The target is a member of the pyridoxamine 5'-phosphate oxidase protein family. The site on it is a mostly helical surface, where tyrosine, methionine, valine and proline side chains lie among arginines and a lysine.

Target sequence: MLGKLSNEEIDQVLANNVTGRIGCVENGKVYIVPISYAFNNTYIVAHSQEGMKIEMMRKHPQICFQVDEINSLTNWRSVVVWGDFEEVTDPRERYYAMKFLVSRLSQLRVSETAGVTQMHQEMSMQSPATDIVRPVVYRIRIQEKTGRFEKD

Starting design, a 76-residue minibinder: DEEKKKEEKLLEFLFEKLLEVANRDKDAFFRIAQEAKDFSGGDKRIFRFILRELNEFMPEDEKVSEEEVEELVKNQ

The predicted pose of the binder on its target:
């Protein structure tokens, strides 16, 4: 059976996962990469090193985000989010956003080497020569959510 | 103002150390506690606050007890 997820089911998929894909655009060029995230029923919260993704989203904040749960070819749920990139710059907001993200990654028992180590490596790749490179903390302000499923 | 600036420095310190301590063992916690001691500059209230914040992210079986926290603060 193929169908549409309810709003509650959409939120469950977002809340139950910590890895998704973000799509951003510049001059017709689409860039899609995996991200670690946490959903707090209002925002999708994430962090990143500076780079092409962040530069693109600063210029064109309208983005697409996708997460799924795939058990088999005939048993899956997929969520697509359309929204706006918002950089979190206030130190208090940055800390609590990161605290929430780390807490969710720990609760879902994502591999320490896959989740927390990746964030740690992103933090520790700072330039030691001139400046400390701080990771970008950001959120997605959700404009629209859709979900689909297939189940036997 | 100066109090807002001090809070911002504290939150940035916590931000950095949170990732270093998350899902680590007690040995990592105690090493990071030395940095927290230096950061706190003799202020036991700030040191205690930092230790408690970071301990929340220790694995359940690696969490430091409240007695251990107070012993670290007392020996500052």
């Amino acid at each position: 059976m193929l169908g549409k997820l309810s709003n509650e089911e959409i939120d469950q998929v977002l809340a139950n996962n910590v890895t998704g894909r973000i799509g951003c655009v510049e001059n017709g060029k689409v860039y899609i990469v995996p991200i670690s995230y946490a959903f707090n029923n209002t925002y999708i919260v994430a962090h990143s090193q500076e780079g092409m993704k962040i530069e693109m989203m600063r210029k064109h904040p309208q983005i697409c985000f996708q997460v799924d749960e795939i058990n088999s070819l005939t048993n899956w749920r997929s969520v697509v989010v359309w929204g706006d990139f918002e950089e979190v710059t206030d130190p208090r907001e940055r800390y609590y956003a990161m605290k929430f993200l780390v807490s969710r990654l720990s609760q879902l028992r994502v591999s320490e080497t896959a989740g927390v180590t990746q964030m740690h490596q992103e933090m520790s790749m700072q330039s030691p020569a001139t400046d400390i490179v701080r990771p970008v903390v950001y959120r997605i302000r959700i404009q629209e959510k859709t979900g689909r499923f297939e189940k036997d | 103002d100066e109090e807002k600036k001090k809070e911002e420095k504290l939150l940035e310190f916590l931000f950095e150390k949170l990732l270093e301590v998350a899902n680590r063992d007690k040995d990592a916690f105690f090493r990071i506690a030395q940095e927290a001691k230096d950061f706190s500059g003799g202020d036991k209230r700030i040191f205690r606050f930092i230790l408690r914040e970071l301990n929340e992210f220790m694995p359940e079986d690696e969490k430091v007890s409240e007695e251990e926290v107070e012993e670290l603060v007392k020996n500052q």

Every structure and every effect on binding described here comes from calculation rather than experiment. Each mutant carries replacements in the binder and is compared with the current lead, the best design so far, which at first is the starting design.

The first mutant has aspartate in place of Glu8 and arginine in place of Leu19, both on helix 1. Glu8 rests against the target's Pro91, and Leu19 against its Met98, Met119 and Met123. Predicted binding is weaker. Asp8 still meets Pro91, while Arg19 keeps only Met98 of those methionines and adds the target's Pro135. A charged side chain probably suits this greasy patch less well.

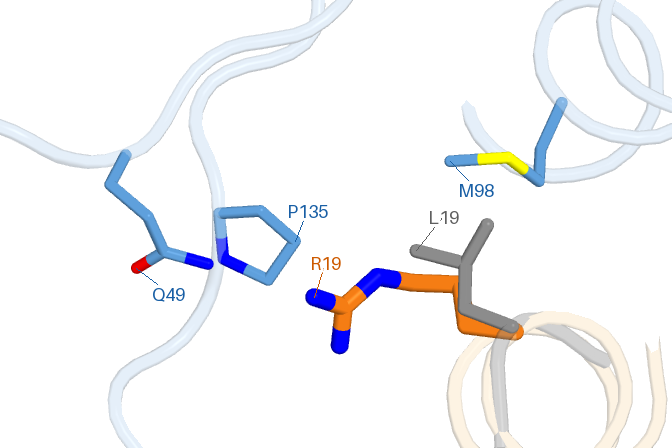
Arginine (orange) in place of Leu19 (gray) near the target's Gln49, Met98 and Pro135 (blue), with the old binder laid onto the new pose. Here and below, any dashes link polar atoms that lie close in one sampled model; some don't hold up in repeat predictions, and the text doesn't count them.

Arginine in place of Leu19 returns alongside glutamate in place of Leu14, a helix 1 residue that leans on the target's Tyr95. The calculation strongly disfavors the pair and finds no reliable bound arrangement. Putting charges at both nonpolar contacts may be more than the interface can absorb.

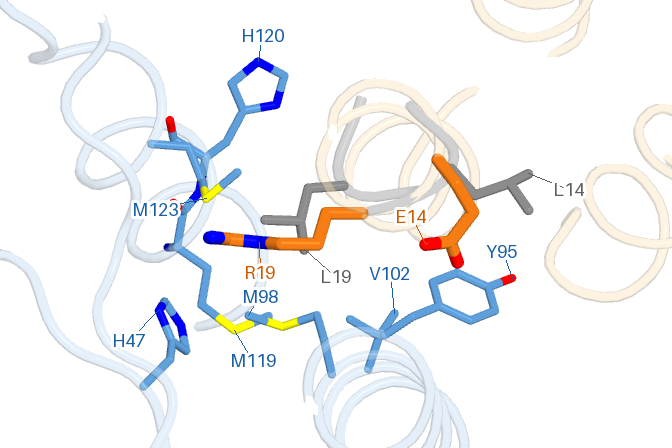
Arg19 and Glu14, laid onto the earlier pose, with target residues including Tyr95, Met98 and Met123.

Another mutant combines arginine in place of Leu19 with histidine in place of Phe15. From helix 1, Phe15 reaches in among the target's Arg94, Tyr95, Met98, Pro135 and Val137. Predicted binding is far weaker, and the binder's position becomes uncertain. The smaller, more polar histidine may fill this pocket poorly, adding to any cost of Arg19.

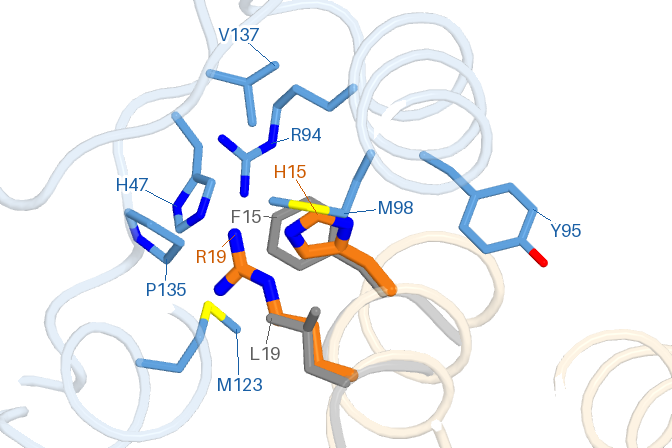
His15 and Arg19, laid onto the earlier pose, with target residues including Tyr95, Met98 and Pro135.

Next come tryptophan in place of Phe15 and methionine in place of Leu18, which sits a turn further along and touches the target's Met98, Lys99 and Val102. This is predicted to be highly deleterious. Trp15 keeps the phenylalanine's partners and adds the target's Met123, while Met18 loses Val102. These contacts alone do not explain so large a drop.

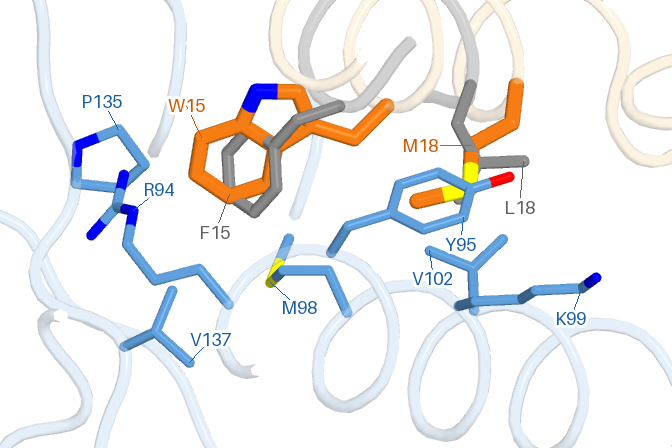
Trp15 and Met18 with target residues including Tyr95, Met98, Lys99 and Val102.

Valine in place of Leu19, at the methionine patch, is paired with asparagine in place of Glu20, which only grazes the target's His120. Binding is predicted to weaken. Val19 just brushes the target's Met98 and Met123, and Asn20 has no lasting partner. Valine may be too short here, and both new residues are generally less comfortable in a helix.

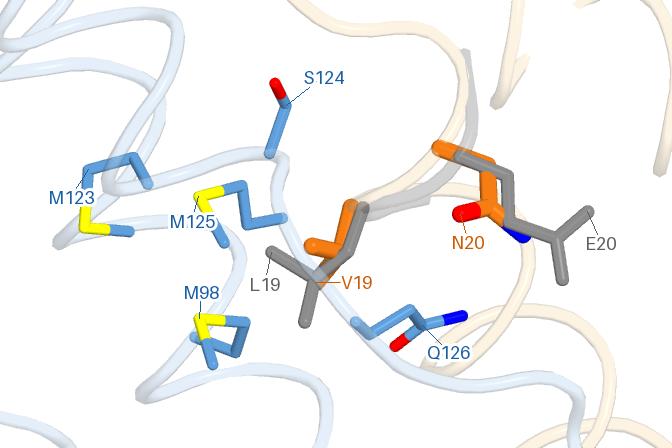
Val19 and Asn20 with target residues including Met98 and Met123, with the old binder laid onto the new pose.

The next mutant has glutamate in place of Leu14 and arginine in place of Glu53, on helix 3. Both old residues meet the target's Tyr95, Glu53 through a hydrogen bond, and Glu53 also forms a salt bridge with the target's Lys99. Predicted binding falls sharply, and no dependable complex emerges. Arg53 would be expected to repel Lys99, while Glu14 takes nonpolar surface away from Tyr95.

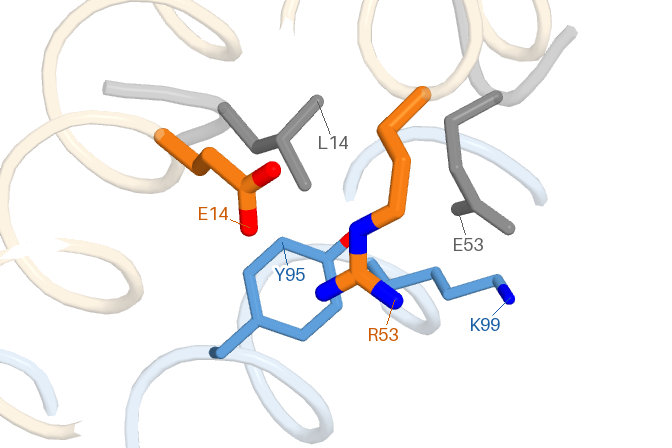
Arg53 and Glu14 with the target's Tyr95 and Lys99.

Isoleucine in place of Leu14 then accompanies tyrosine in place of Phe57, a helix 3 residue lying against the target's Lys99, Val102 and Ser103. The combination is heavily disfavored by the calculation, which cannot place the binder with confidence. Both replacements are chemically modest, so shape may matter closely at one or both positions.

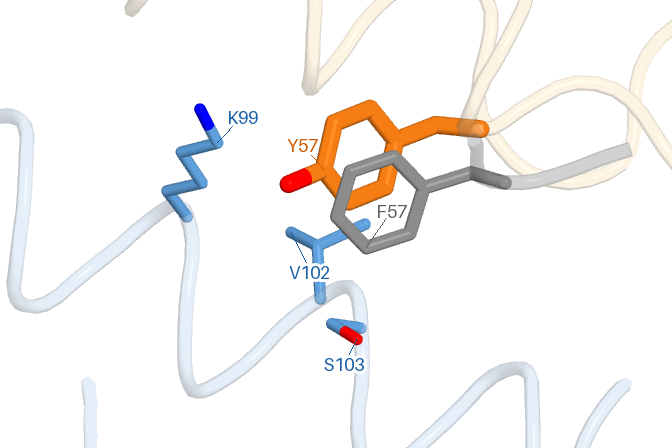
Tyrosine in place of Phe57, with the target's Lys99, Val102 and Ser103.

Back on helix 1, tryptophan in place of Phe15 is joined by aspartate in place of Leu18, changing two neighbors of the target's Met98. Predicted binding is much weaker, with no trustworthy pose to inspect. A short, charged aspartate seems a poor substitute at a largely nonpolar contact, though the tryptophan could also be responsible.

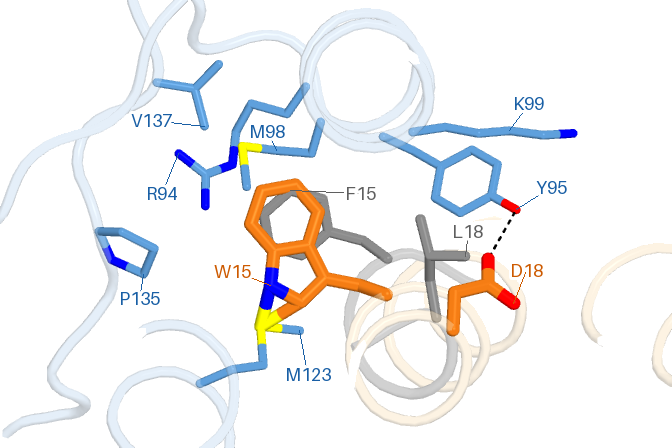
Trp15 and Asp18 with target residues including Tyr95, Met98 and Lys99.

Another mutant puts tryptophan in place of Leu14, beside the target's Tyr95, and asparagine in place of Leu19, among its methionines. The predicted effect is severely deleterious, and the binding geometry is unresolved. Crowding at position 14 and lost hydrophobic contact at position 19 are both plausible causes.

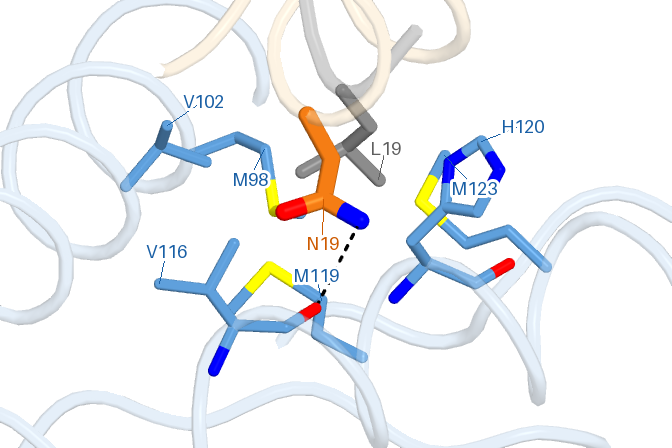
Asparagine in place of Leu19, with target residues including Met98, Met119 and Met123.

Aspartate in place of Glu8 now comes with aspartate in place of Glu16, also on helix 1. Glu8 touches the target's Pro91, whereas Glu16 has no regular partner on the target. Predicted binding is stronger, and this mutant becomes the current lead.

Asp8 stays against Pro91, and Asp16 forms a salt bridge with the target's Arg134. Elsewhere, the binder's Lys4 pairs with the target's Asp90 and its Leu19 reaches the target's Pro135, although its Glu12 loses a bridge to the target's Arg94. The shorter acid at position 16 may present its charge better, but neither replacement is tested alone.

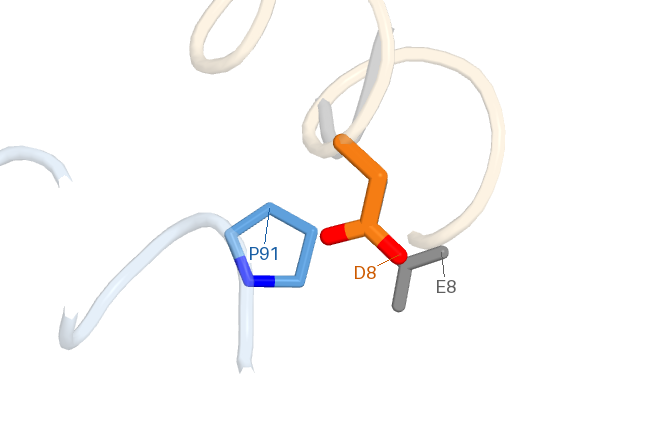
Aspartate in place of Glu8 by the target's Pro91, with the old binder laid onto the new pose.

With Asp8 and Asp16 carried forward, the next mutant has lysine in place of Ala22 and tyrosine in place of Phe57. Ala22, in the loop after helix 1, skims the target's Val102, while Phe57 contacts its Lys99 and Val102. The calculation strongly disfavors this mutant. Lys22 lies against the target's Val102 and Met123, and Tyr57 keeps the old ring's partners, but the binder's Glu56 loses its salt bridge to Lys99. That loss may contribute.

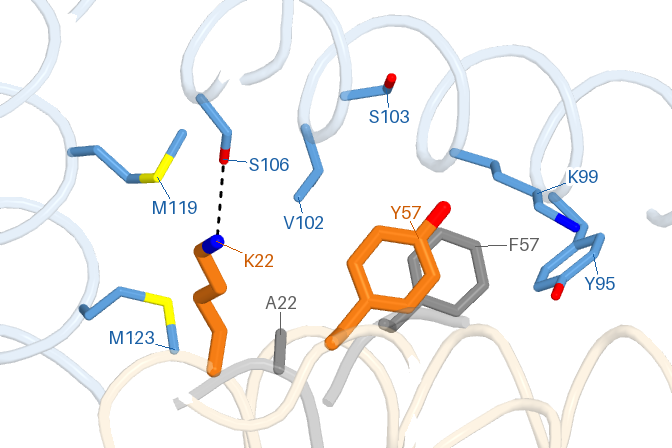
Tyr57 and Lys22 with target residues including Lys99, Val102 and Met123.

Aspartate in place of Glu12 is tried with phenylalanine in place of Leu14. In the current lead, these helix 1 residues touch the target's Pro91 and Tyr95, respectively. Predicted binding is far weaker. Yet Asp12 bridges to the target's Arg94 and Arg134, and Phe14 still meets Tyr95. The contacts leave the result unexplained, a reminder that new salt bridges need not improve a design.

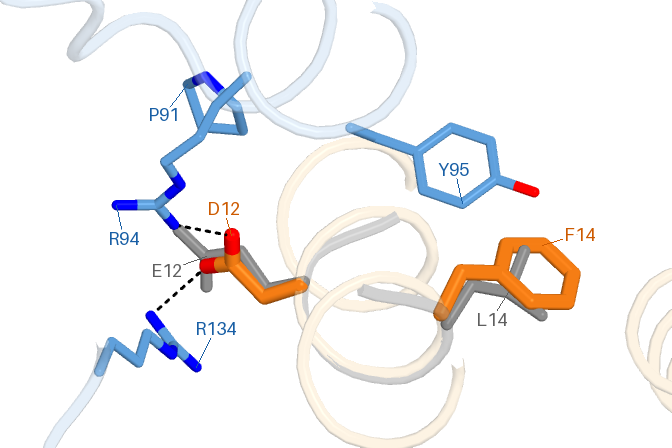
Asp12 and Phe14 with the target's Pro91, Arg94, Tyr95 and Arg134, with the old binder laid onto the new pose.

Tryptophan in place of Phe15 appears again, with isoleucine in place of Leu18. Phe15's pocket now includes the target's Arg134, and Leu18 rests on its Met98. The pair is predicted to be very deleterious. Trp15 loses the target's Tyr95 and Arg134, while Ile18 trades Met98 for Tyr95. Every mutant with Trp15 fares badly, suggesting that the larger ring fits poorly, though position 18 always changes with it.

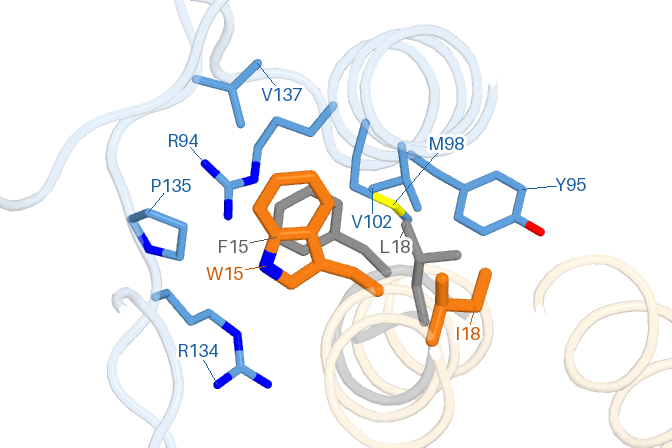
Trp15 and Ile18 with target residues including Tyr95, Met98 and Arg134.

Glutamine in place of Phe15, in that same pocket, is combined with tyrosine in place of Glu56, a helix 3 salt-bridge partner of the target's Lys99. Predicted binding drops steeply. Gln15 retains only the target's Arg94, to which it hydrogen-bonds, and Tyr56 lies along Lys99 and hydrogen-bonds to the target's Ser103. These bonds probably cannot repay the loss of a well-surrounded ring and a charge pair.

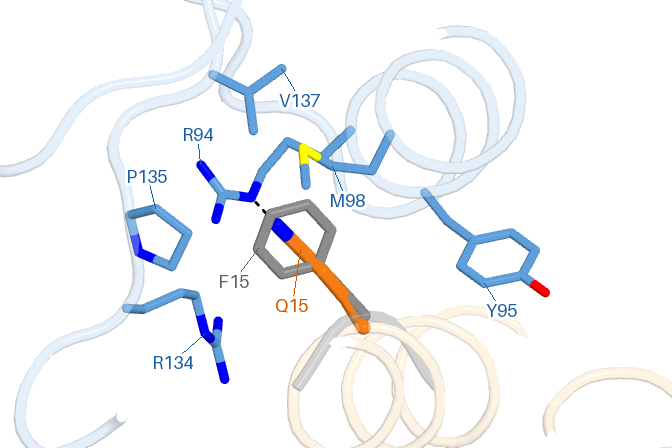
Glutamine in place of Phe15, with target residues including Arg94, Tyr95 and Met98.

Next are tyrosine in place of Leu18, which touches the target's Met98, and valine in place of Ala22, which skims its Val102. The calculation favors this mutant, making it the current lead. Tyr18 spans the target's Met98 and Met123, while Val22 remains a glancing contact. The binder's Glu12 regains its bridge to the target's Arg94 and its Phe57 reaches the target's Tyr95, though its Leu19 leaves the target's Pro135. Aromatic rings often pair well with methionine, which may explain the gain, but Val22 could share the credit.

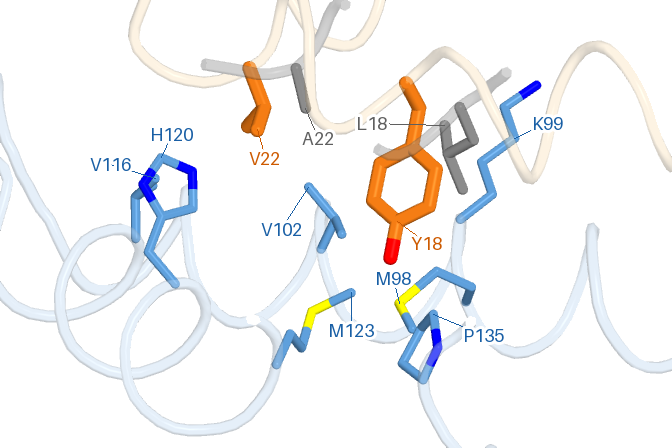
Tyr18 and Val22 with target residues including Met98, Val102 and Met123.

On that background come serine in place of Val22 and glycine in place of Asn23. In this loop, Val22 lightly touches the target's Val102, and Asn23 its Thr113, Val116, Thr117 and His120. Predicted binding is much weaker. Ser22 still grazes Val102, and Gly23 makes no sustained contact. Such faint contacts hardly account for the loss, which might instead reflect a more flexible loop.

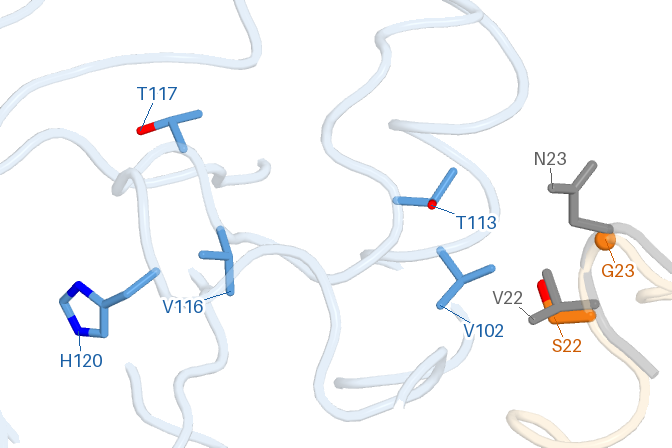
Gly23 and Ser22 with the target's Val102, Thr113, Val116, Thr117 and His120.

The best design overall therefore carries Asp8, Asp16, Tyr18 and Val22. Its predicted binding is far stronger than that of the starting design, and its interface is modelled with confidence.

Final sequence: DEEKKKEDKLLEFLFDKYLEVVNRDKDAFFRIAQEAKDFSGGDKRIFRFILRELNEFMPEDEKVSEEEVEELVKNQ

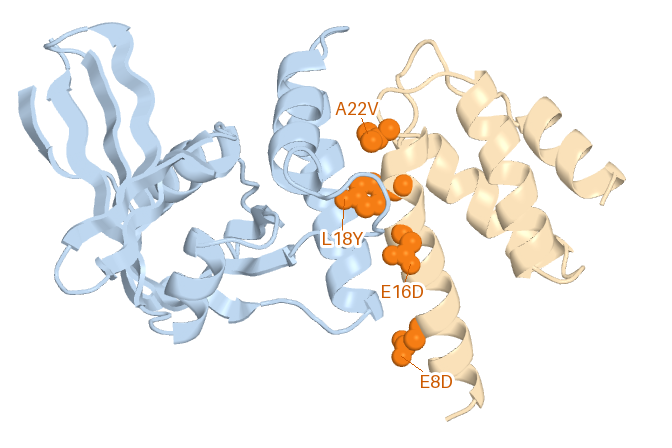
The whole final complex, with the target in pale blue, the binder in pale orange and the side chains that differ from the start as orange spheres.

For this target, the predictions favor a hydrophobic face on helix 1 with acidic residues around it. Phenylalanine at binder position 15 occupies the pocket by the target's Tyr95, Met98, Pro135 and Val137. Leucines at 11 and 14 meet Tyr95, while tyrosine at 18 and leucine at 19 cover the methionine patch. From helix 3, phenylalanine at 57 contacts the target's Tyr95, Lys99 and Val102.

Around that core, the binder's Glu7, Glu12 and Asp16 pair with the target's Arg92, Arg94 and Arg134, respectively. Its Glu53 and Glu56 share the target's Lys99, and its Lys4 meets the target's Asp90.

Because the replacements come in pairs, warnings about single positions remain inferences. Still, the predictions disfavor mutants that replace the binder's Leu14, Phe15 or Phe57, put aspartate at 18, make position 19 shorter or polar, give up the acids facing the target's Lys99, or bring serine and glycine into the loop at 22 and 23.